# Side-chain replacements in a minibinder against a DjlA N-terminal domain

The target, a Bacteroidota protein containing a co-chaperone DjlA N-terminal domain, presents a largely helical site where aromatic and aliphatic side chains lie close to charged ones. A binder must cover the nonpolar surface without stranding the polar groups around it. The starting design is a 63-residue minibinder that meets this site with two helices.

Target sequence: MIKQEAGYSILMLLTNVDRKLNVAEDMVVRKWLEENFENKGDLDHCMQKISELNESDYPVYFQKQMEQFYRDSTAADRLRLLHFAMDLIKADGKITKEENLYFDILYNAWSGDNAE

Starting design: MSEEEEELERRFRRLRRRFERAMARLVRLLRRTSPNPEEFRRGLRRAFLIALFAFFAALEEED

Co-folded model of the target and the binder:
């Protein structure tokens, strides 16, 4: 899997958390990928895989795409993905108290062996 | 396979279970605290964005 396919999957999983397909968001994501990466990949196959997921499969599949993107990307690629993801879901740069809690929970889950 | 790739793969295997538990906890919190389906959807999108942030931050700290 190439980083463009993993990036597409991350962004589409993010926009489709309620399992509702949005063609406009798909078009925007594809355009952004074309502008930022050379290889197109098989995005139609990626979309089909996402549409077939059960709700319970979503977190595991999302992490697998994050892992793949990390393997194939530079720090600059990851920063560009994060900025676009924020724009795509209209998230502002301000972090609420709830969002700090979410970050702490997730960061601690991934920060390796703190014996938890 | 290089040492870096082996260590990364071992780390990914450990992280997948932790992520599943963390997200399940966050989804339950969002269901209890969201006043309507639209706010639940908005909160869930933000939780996945934060997950992306935290994942990259945790792995980059190791480097």
């Amino acid at each position: 899997m190439i980083k463009q396919e993993a990036g597409y999957s991350i962004l589409m999983l993010l926009t489709n958390v309620d399992r509702k397909l949005n063609v406009a968001e798909d078009m925007v994501v594809r355009k952004w990928l074309e502008e930022n990466f050379e290889n197109k990949g098989d995005l139609d196959h990626c979309m089909q895989k996402i549409s077939e997921l059960n709700e319970s499969d979503y977190p595991v599949y999302f992490q697998k795409q994050m892992e793949q993107f990390y393997r194939d990307s530079t720090a600059a690629d990851r920063l560009r993905l994060l900025h676009f993801a924020m724009d795509l879901i209209k998230a502002d740069g301000k972090i609420t108290k709830e969002e700090n809690l979410y970050f702490d929970i997730l960061y601690n889950a991934w920060s390796g062996d703190n014996a938890e | 396979m290089s040492e870096e790739e082996e260590e990364l793969e071992r780390r990914f295997r450990r992280l997948r279970r932790r992520f599943e538990r963390a997200m399940a906890r966050l989804v339950r919190l969002l269901r209890r605290t969201s006043p309507n389906p639209e706010e639940f959807r908005r909160g869930l999108r933000r939780a996945f964005l934060i997950a992306l942030f935290a994942f990259f931050a945790a792995l980059e700290e190791e480097d």

All structures and changes in binding described here are computed, and none has been checked by experiment. Each mutant is built from, and compared with, the best design so far, called the incumbent. Replacements always refer to the binder.

## R16Y and A54S

Binding under R16Y and A54S is predicted to be severely impaired. In helix 1, Arg16 forms a salt bridge with target Glu67, which tyrosine gives up while lying against target Val60 and Gln63. In helix 2, Ala54 sits among target Phe103, Tyr107 and Trp110, whereas serine keeps only Tyr107 and adds Leu106. Either the lost charge pair or a hydroxyl in nonpolar surroundings could be responsible.

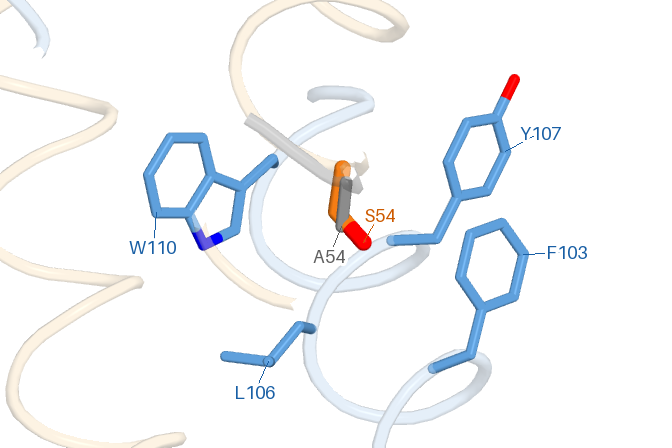
A54S beside target Phe103, Leu106, Tyr107 and Trp110, with the old side chain gray, the new one orange and the target's residues blue. Dashes in these pictures mark polar contacts in a single prediction; the text counts only contacts that most of the models share.

## R11K and L15I

The computed verdict on R11K with L15I, both in helix 1, is neutral for binding. Arg11 only grazes target Trp110, and lysine instead donates a hydrogen bond to the backbone of target Gly112. Isoleucine rests on Trp110 as Leu15 does, so this hydrophobic contact survives the change in branching. The starting design remains the incumbent.

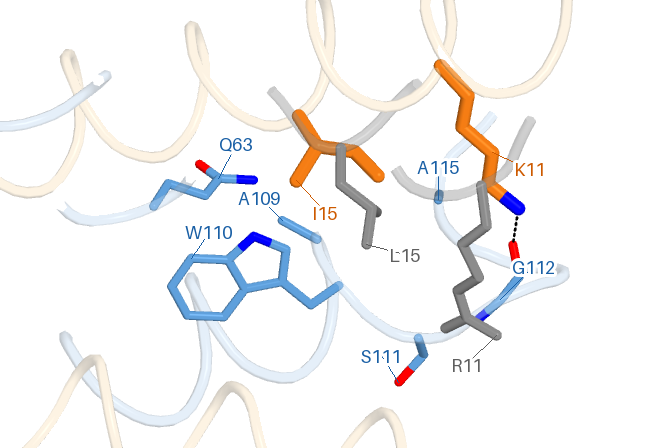
R11K and L15I near target Ala109, Trp110, Ser111 and Gly112.

## R18A

By the model's reckoning, R18A binds about as well as the incumbent. Arg18, in helix 1, hydrogen-bonds to the target backbone at Ala109 and Gly112 and pairs with target Asp113. Alanine loses these bonds. They may be worth little at the edge of the site, or be offset by new hydrogen bonds from helix 2 to target Asp92 and Tyr102. The replacement is not kept.

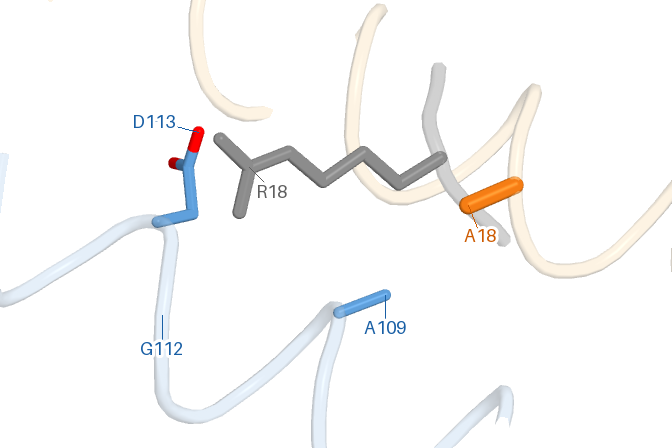
R18A with target Ala109, Gly112 and Asp113.

## A54D and A58P

The pair A54D and A58P is predicted to weaken binding greatly. Both helix 2 alanines fit against target Tyr107 and Trp110. Aspartate retains only Trp110, proline makes no consistent contact, and the binder shifts on the target. A carboxylate among aromatic rings and a proline that disrupts helical hydrogen bonding are both plausible causes.

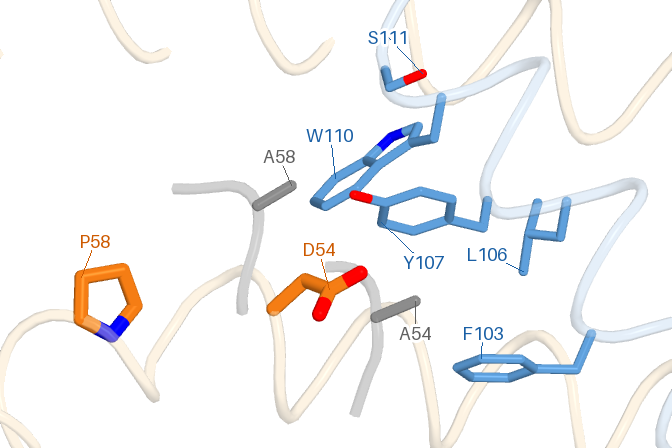
A54D and A58P facing target Phe103, Tyr107 and Trp110.

## R11H

Predicted binding is preserved under R11H. Histidine leaves the arginine's glancing contact with target Trp110 and lies against target Asp113 and Asn114. As with lysine, a new contact near the target's C-terminus brings no evident benefit, and the incumbent stands.

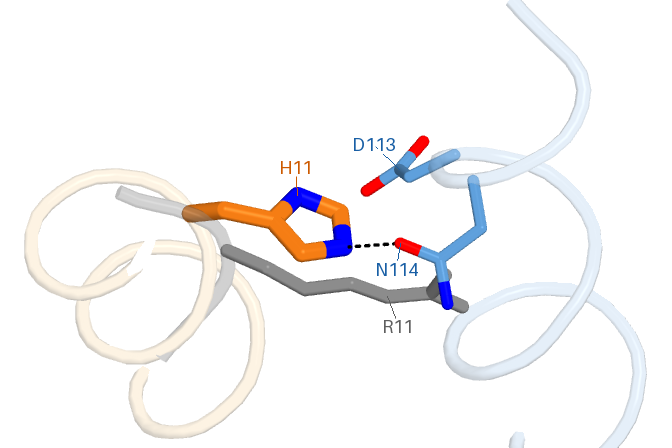
R11H near target Asp113 and Asn114, with the old binder laid onto the new pose.

## F12L

For F12L, the modelled effect is stabilizing for binding. Phe12, in helix 1, lies across target Glu67 and Arg71, while the smaller leucine touches only Glu67. Binder Glu9 loses its salt bridge to Arg71, but binder Leu59 gains a backbone hydrogen bond to target Tyr70, and Glu60 settles against the same residue. Removing the ring may let the end of helix 2 seat better. This mutant becomes the incumbent.

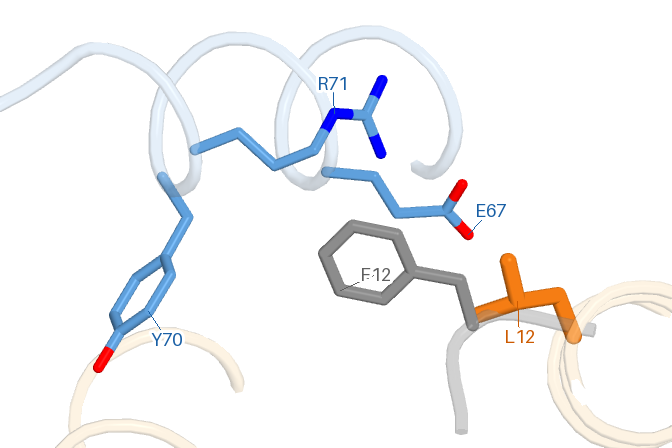
F12L beside target Glu67, Tyr70 and Arg71.

## F53I

The model rates F53I about level with the incumbent as a binder. Phe53, in helix 2, covers target Leu82 and Met86, whereas isoleucine only brushes target Leu82 and Phe103. The ring appears dispensable, although new hydrogen bonds from binder Arg18 to the target backbone may compensate. Phenylalanine is retained.

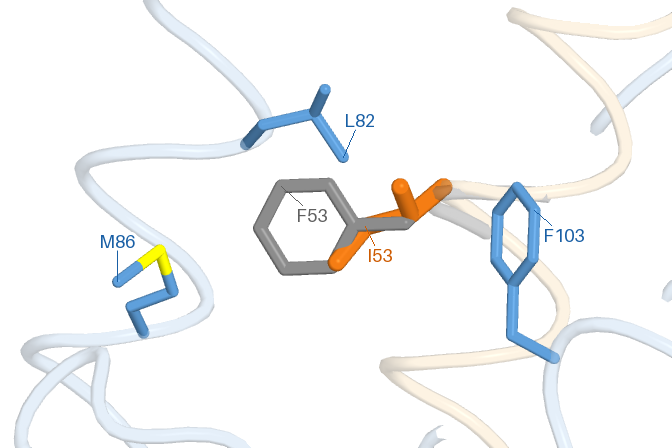
F53I with target Leu82, Met86 and Phe103.

## R18A and R46F

Together, R18A and R46F are predicted to weaken binding sharply. In this incumbent, Arg46 of helix 2 forms salt bridges with target Asp92 and Glu99 and hydrogen-bonds to the target backbone at Asp92 and Lys94. Phenylalanine lies against target Glu99 and Tyr102 but can make none of those bonds. Position 18 trades marginal contacts for one with target Trp110. Since R18A alone is neutral in the starting design, R46F is the likelier cause.

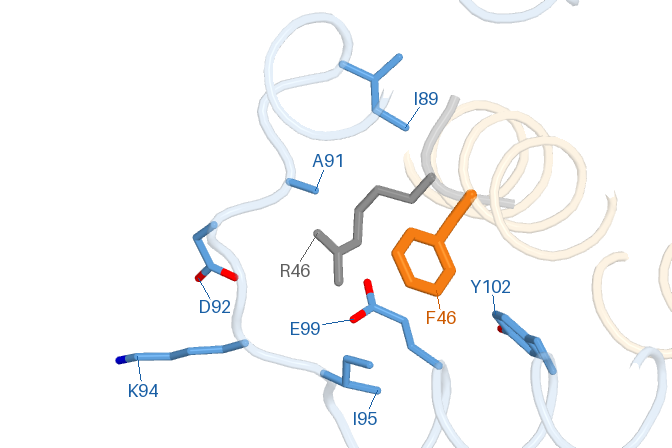
R46F beside target Asp92, Lys94, Glu99 and Tyr102.

## L49G

Binding is computed to be strongly impaired under L49G. Leu49, in the middle of helix 2, fills a nonpolar patch formed by target Ala85, Met86 and Ile89. Glycine makes only faint contact with target Leu14 and Ile89. It probably leaves a cavity, and its flexibility may also loosen the helix.

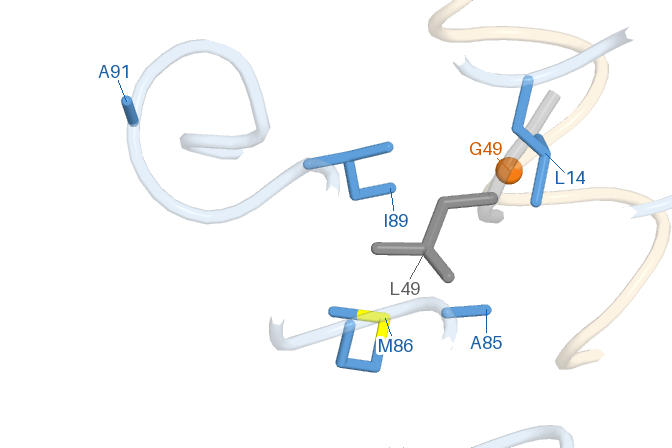
L49G with target Leu14, Ala85, Met86 and Ile89.

## F19V and E60G

The predicted verdict on F19V with E60G is heavily destabilizing for binding. Phe19 reaches from helix 1 to target Pro59, Phe62, Gln63, Leu106 and Trp110, and the shorter valine keeps only Gln63 and Trp110. Near the end of helix 2, glycine gives up Glu60's salt bridge to target Arg78 and most of its contact with target Tyr70. This mutant cannot separate the two losses.

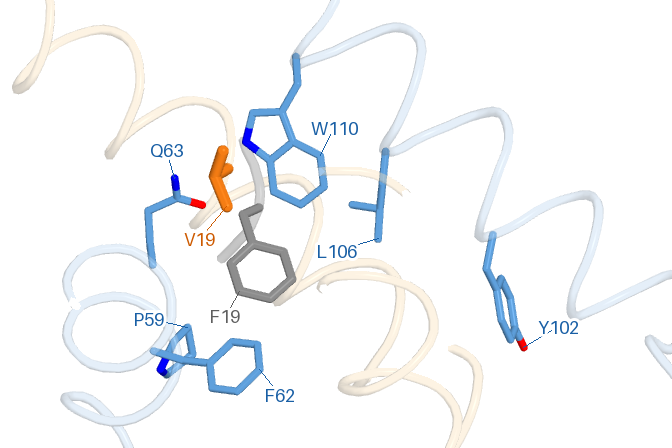
F19V among target Pro59, Phe62, Gln63, Leu106 and Trp110.

## A51G and F53I

By the model's estimate, the A51G and F53I mutant is a much weaker binder than the incumbent. Ala51, in helix 2, lightly touches target Phe62, Met66, Tyr102, Leu106 and Trp110, and glycine loses Phe62 and Tyr102. Isoleucine again loosens the contact with target Leu82 and loses Met86. F53I alone is neutral in this incumbent, which implicates A51G or the combination. The alanine's methyl group may both fill a small space and steady the helix.

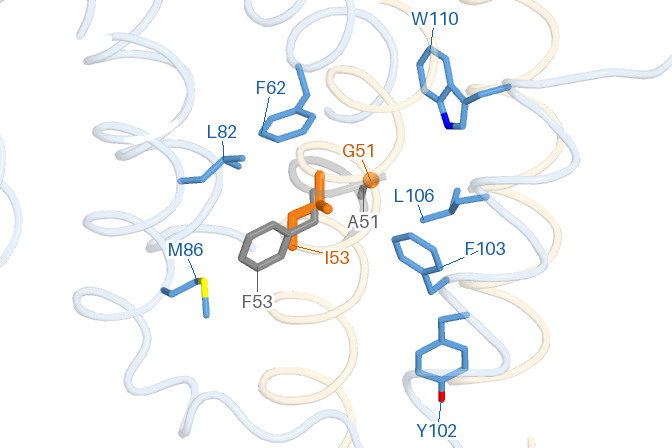
A51G and F53I near target Phe62, Leu82, Met86, Tyr102 and Trp110.

## R11Y

R11Y is predicted to leave binding essentially unchanged. Arg11 now pairs with target Asp113, and tyrosine exchanges that salt bridge for a light touch on target Trp110. With lysine, histidine and tyrosine all tolerated, position 11 appears to contribute little. Arginine stays.

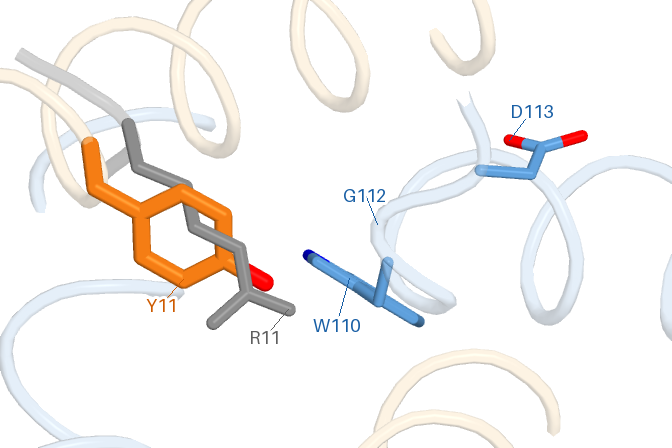
R11Y with target Trp110, Gly112 and Asp113.

## L29M and R46F

Under L29M and R46F, modelled binding is greatly impaired. Leu29, in helix 1, rests on target Glu98, while methionine moves to target Leu101, Tyr102 and Ile105. Phenylalanine at position 46 again forfeits the bonds to target Asp92, Lys94 and Glu99. The recurrence casts suspicion on R46F, although the effect of L29M is not isolated.

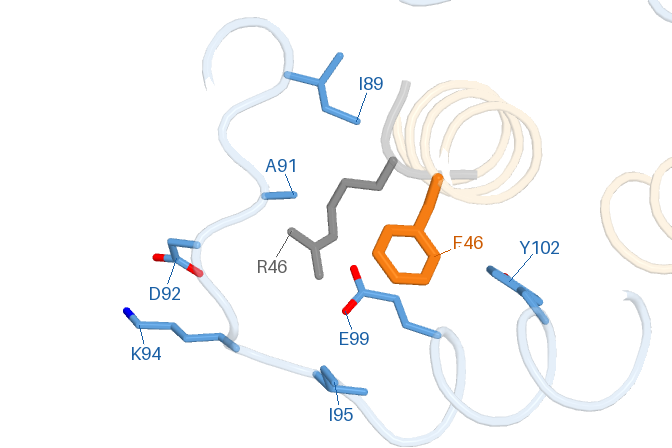
R46F near target Asp92, Lys94, Ile95 and Glu99.

## E60M

E60M is computed to be strongly destabilizing for binding. Glu60 pairs with target Arg78 and lies against target Tyr70, to which its backbone is hydrogen-bonded. Methionine has similar length but no charge, and retains only slight contact with Tyr70. The carboxylate probably anchors this end of helix 2, so its loss may also contribute to the result for F19V with E60G.

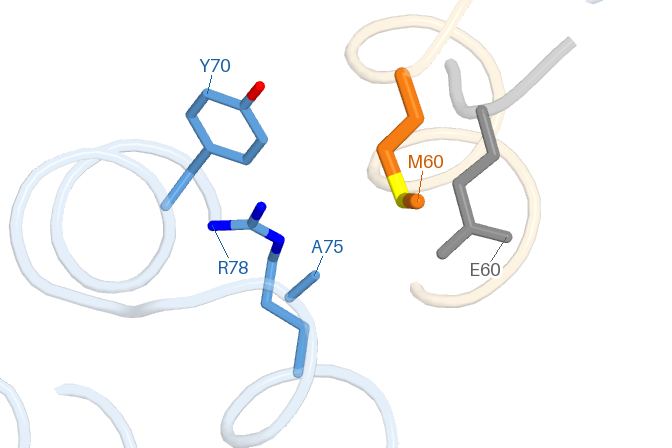
E60M with target Tyr70, Ala75 and Arg78.

## L44M

The model makes L44M a weaker binder than the incumbent. Leucine and methionine both reach from helix 2 to target Val17, so the local contacts do not explain the difference. Elsewhere, binder Ala47 and Ala58 lose touch with target Tyr102 and Ser111 respectively, but the neutral R11Y mutant shares those losses.

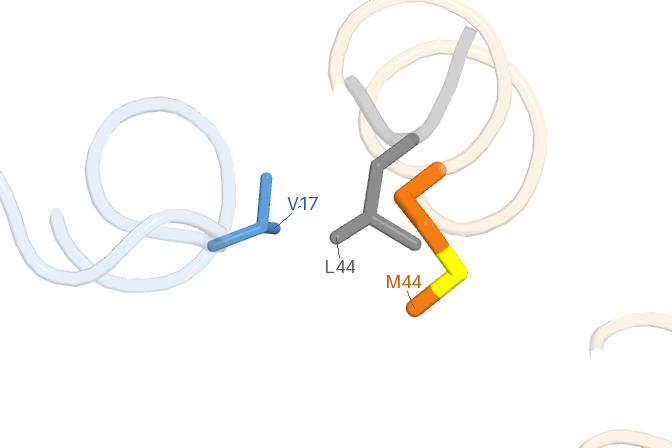
L44M beside target Val17.

## R46V

R46V is predicted to weaken binding by a wide margin. Valine still touches target Glu99, but both salt bridges and the hydrogen bonds to the target's Asp92–Lys94 loop disappear. This single replacement isolates position 46. Together with the phenylalanine mutants, it suggests that nonpolar contact cannot substitute for a long, positively charged hydrogen-bond donor here.

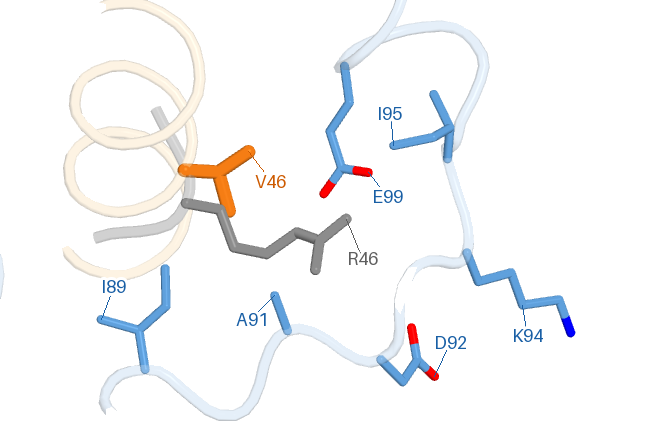
R46V with target Asp92, Lys94 and Glu99.

## R41Y and E62Q

Predicted binding is improved under R41Y and E62Q, at opposite ends of helix 2. Tyrosine gives up Arg41's salt bridge with target Asp18 but lies against both Asp18 and Val17. Glu62 scarcely reaches target Gly112, whereas glutamine hydrogen-bonds to the target backbone at Trp110 and Ser111. Its amide can donate to backbone carbonyls, which a carboxylate cannot. The gain comes despite binder Arg45 losing its bonds to target Thr15 and Glu25, and it cannot be assigned to either replacement. Both enter the incumbent.

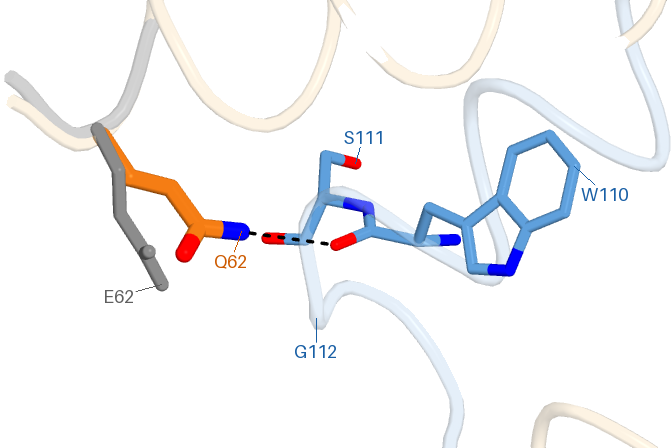
E62Q beside target Trp110, Ser111 and Gly112.

## L29R

The computed effect of L29R is severely destabilizing for binding. Arginine keeps the leucine's contact with target Glu98 and adds a salt bridge to it. However, binder Arg46 loses its hydrogen bond to the backbone of target Asp92, and binder Leu15 and Ala22 lose contact with target Ala109 and Tyr102 respectively. The new charge may disturb the neighboring network, though the contacts do not settle the cause. Leucine is retained.

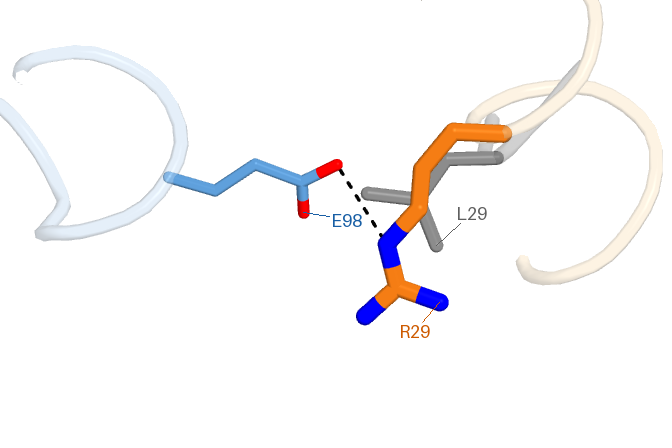
L29R beside target Glu98.

## Final design

The best design carries F12L, R41Y and E62Q. It is predicted to bind far better than the starting design, and its interface is modelled with confidence.

Final sequence: MSEEEEELERRLRRLRRRFERAMARLVRLLRRTSPNPEEFYRGLRRAFLIALFAFFAALEEQD

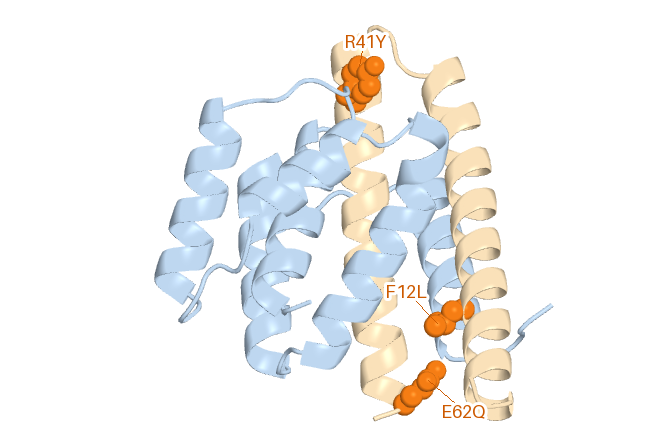
The final complex, with the target pale blue, the binder pale orange and the side chains that differ from the start as orange spheres.

## What the target asks of a binder

The predictions favor a nonpolar face on helix 2, held by charged anchors. The clearest single-position evidence supports binder Leu49 on target Ala85, Met86 and Ile89, Arg46 at target Asp92 and Glu99, and Glu60 at target Arg78. Leucine is also preferred to methionine at position 44. Binder Phe48, Ile50, Leu52, Phe55 and Phe56 supply much of the remaining packing but are untested.

Paired replacements suggest, less firmly, keeping binder Arg16, the large ring of Phe19, and alanines at positions 51, 54 and 58 near target Trp110. Toward the edges, the predictions favor leucine over phenylalanine at position 12, and Tyr41 together with Gln62. Binder positions 11, 15, 18 and 53 tolerate the substitutes tried, at least in some combinations.

The changes to avoid are nonpolar substitutes for the charged anchors, glycine in the packed core, and probably polar residues or proline at the small sites facing the target's aromatic rings. An added salt bridge does not ensure better predicted binding, as arginine at binder position 29 shows.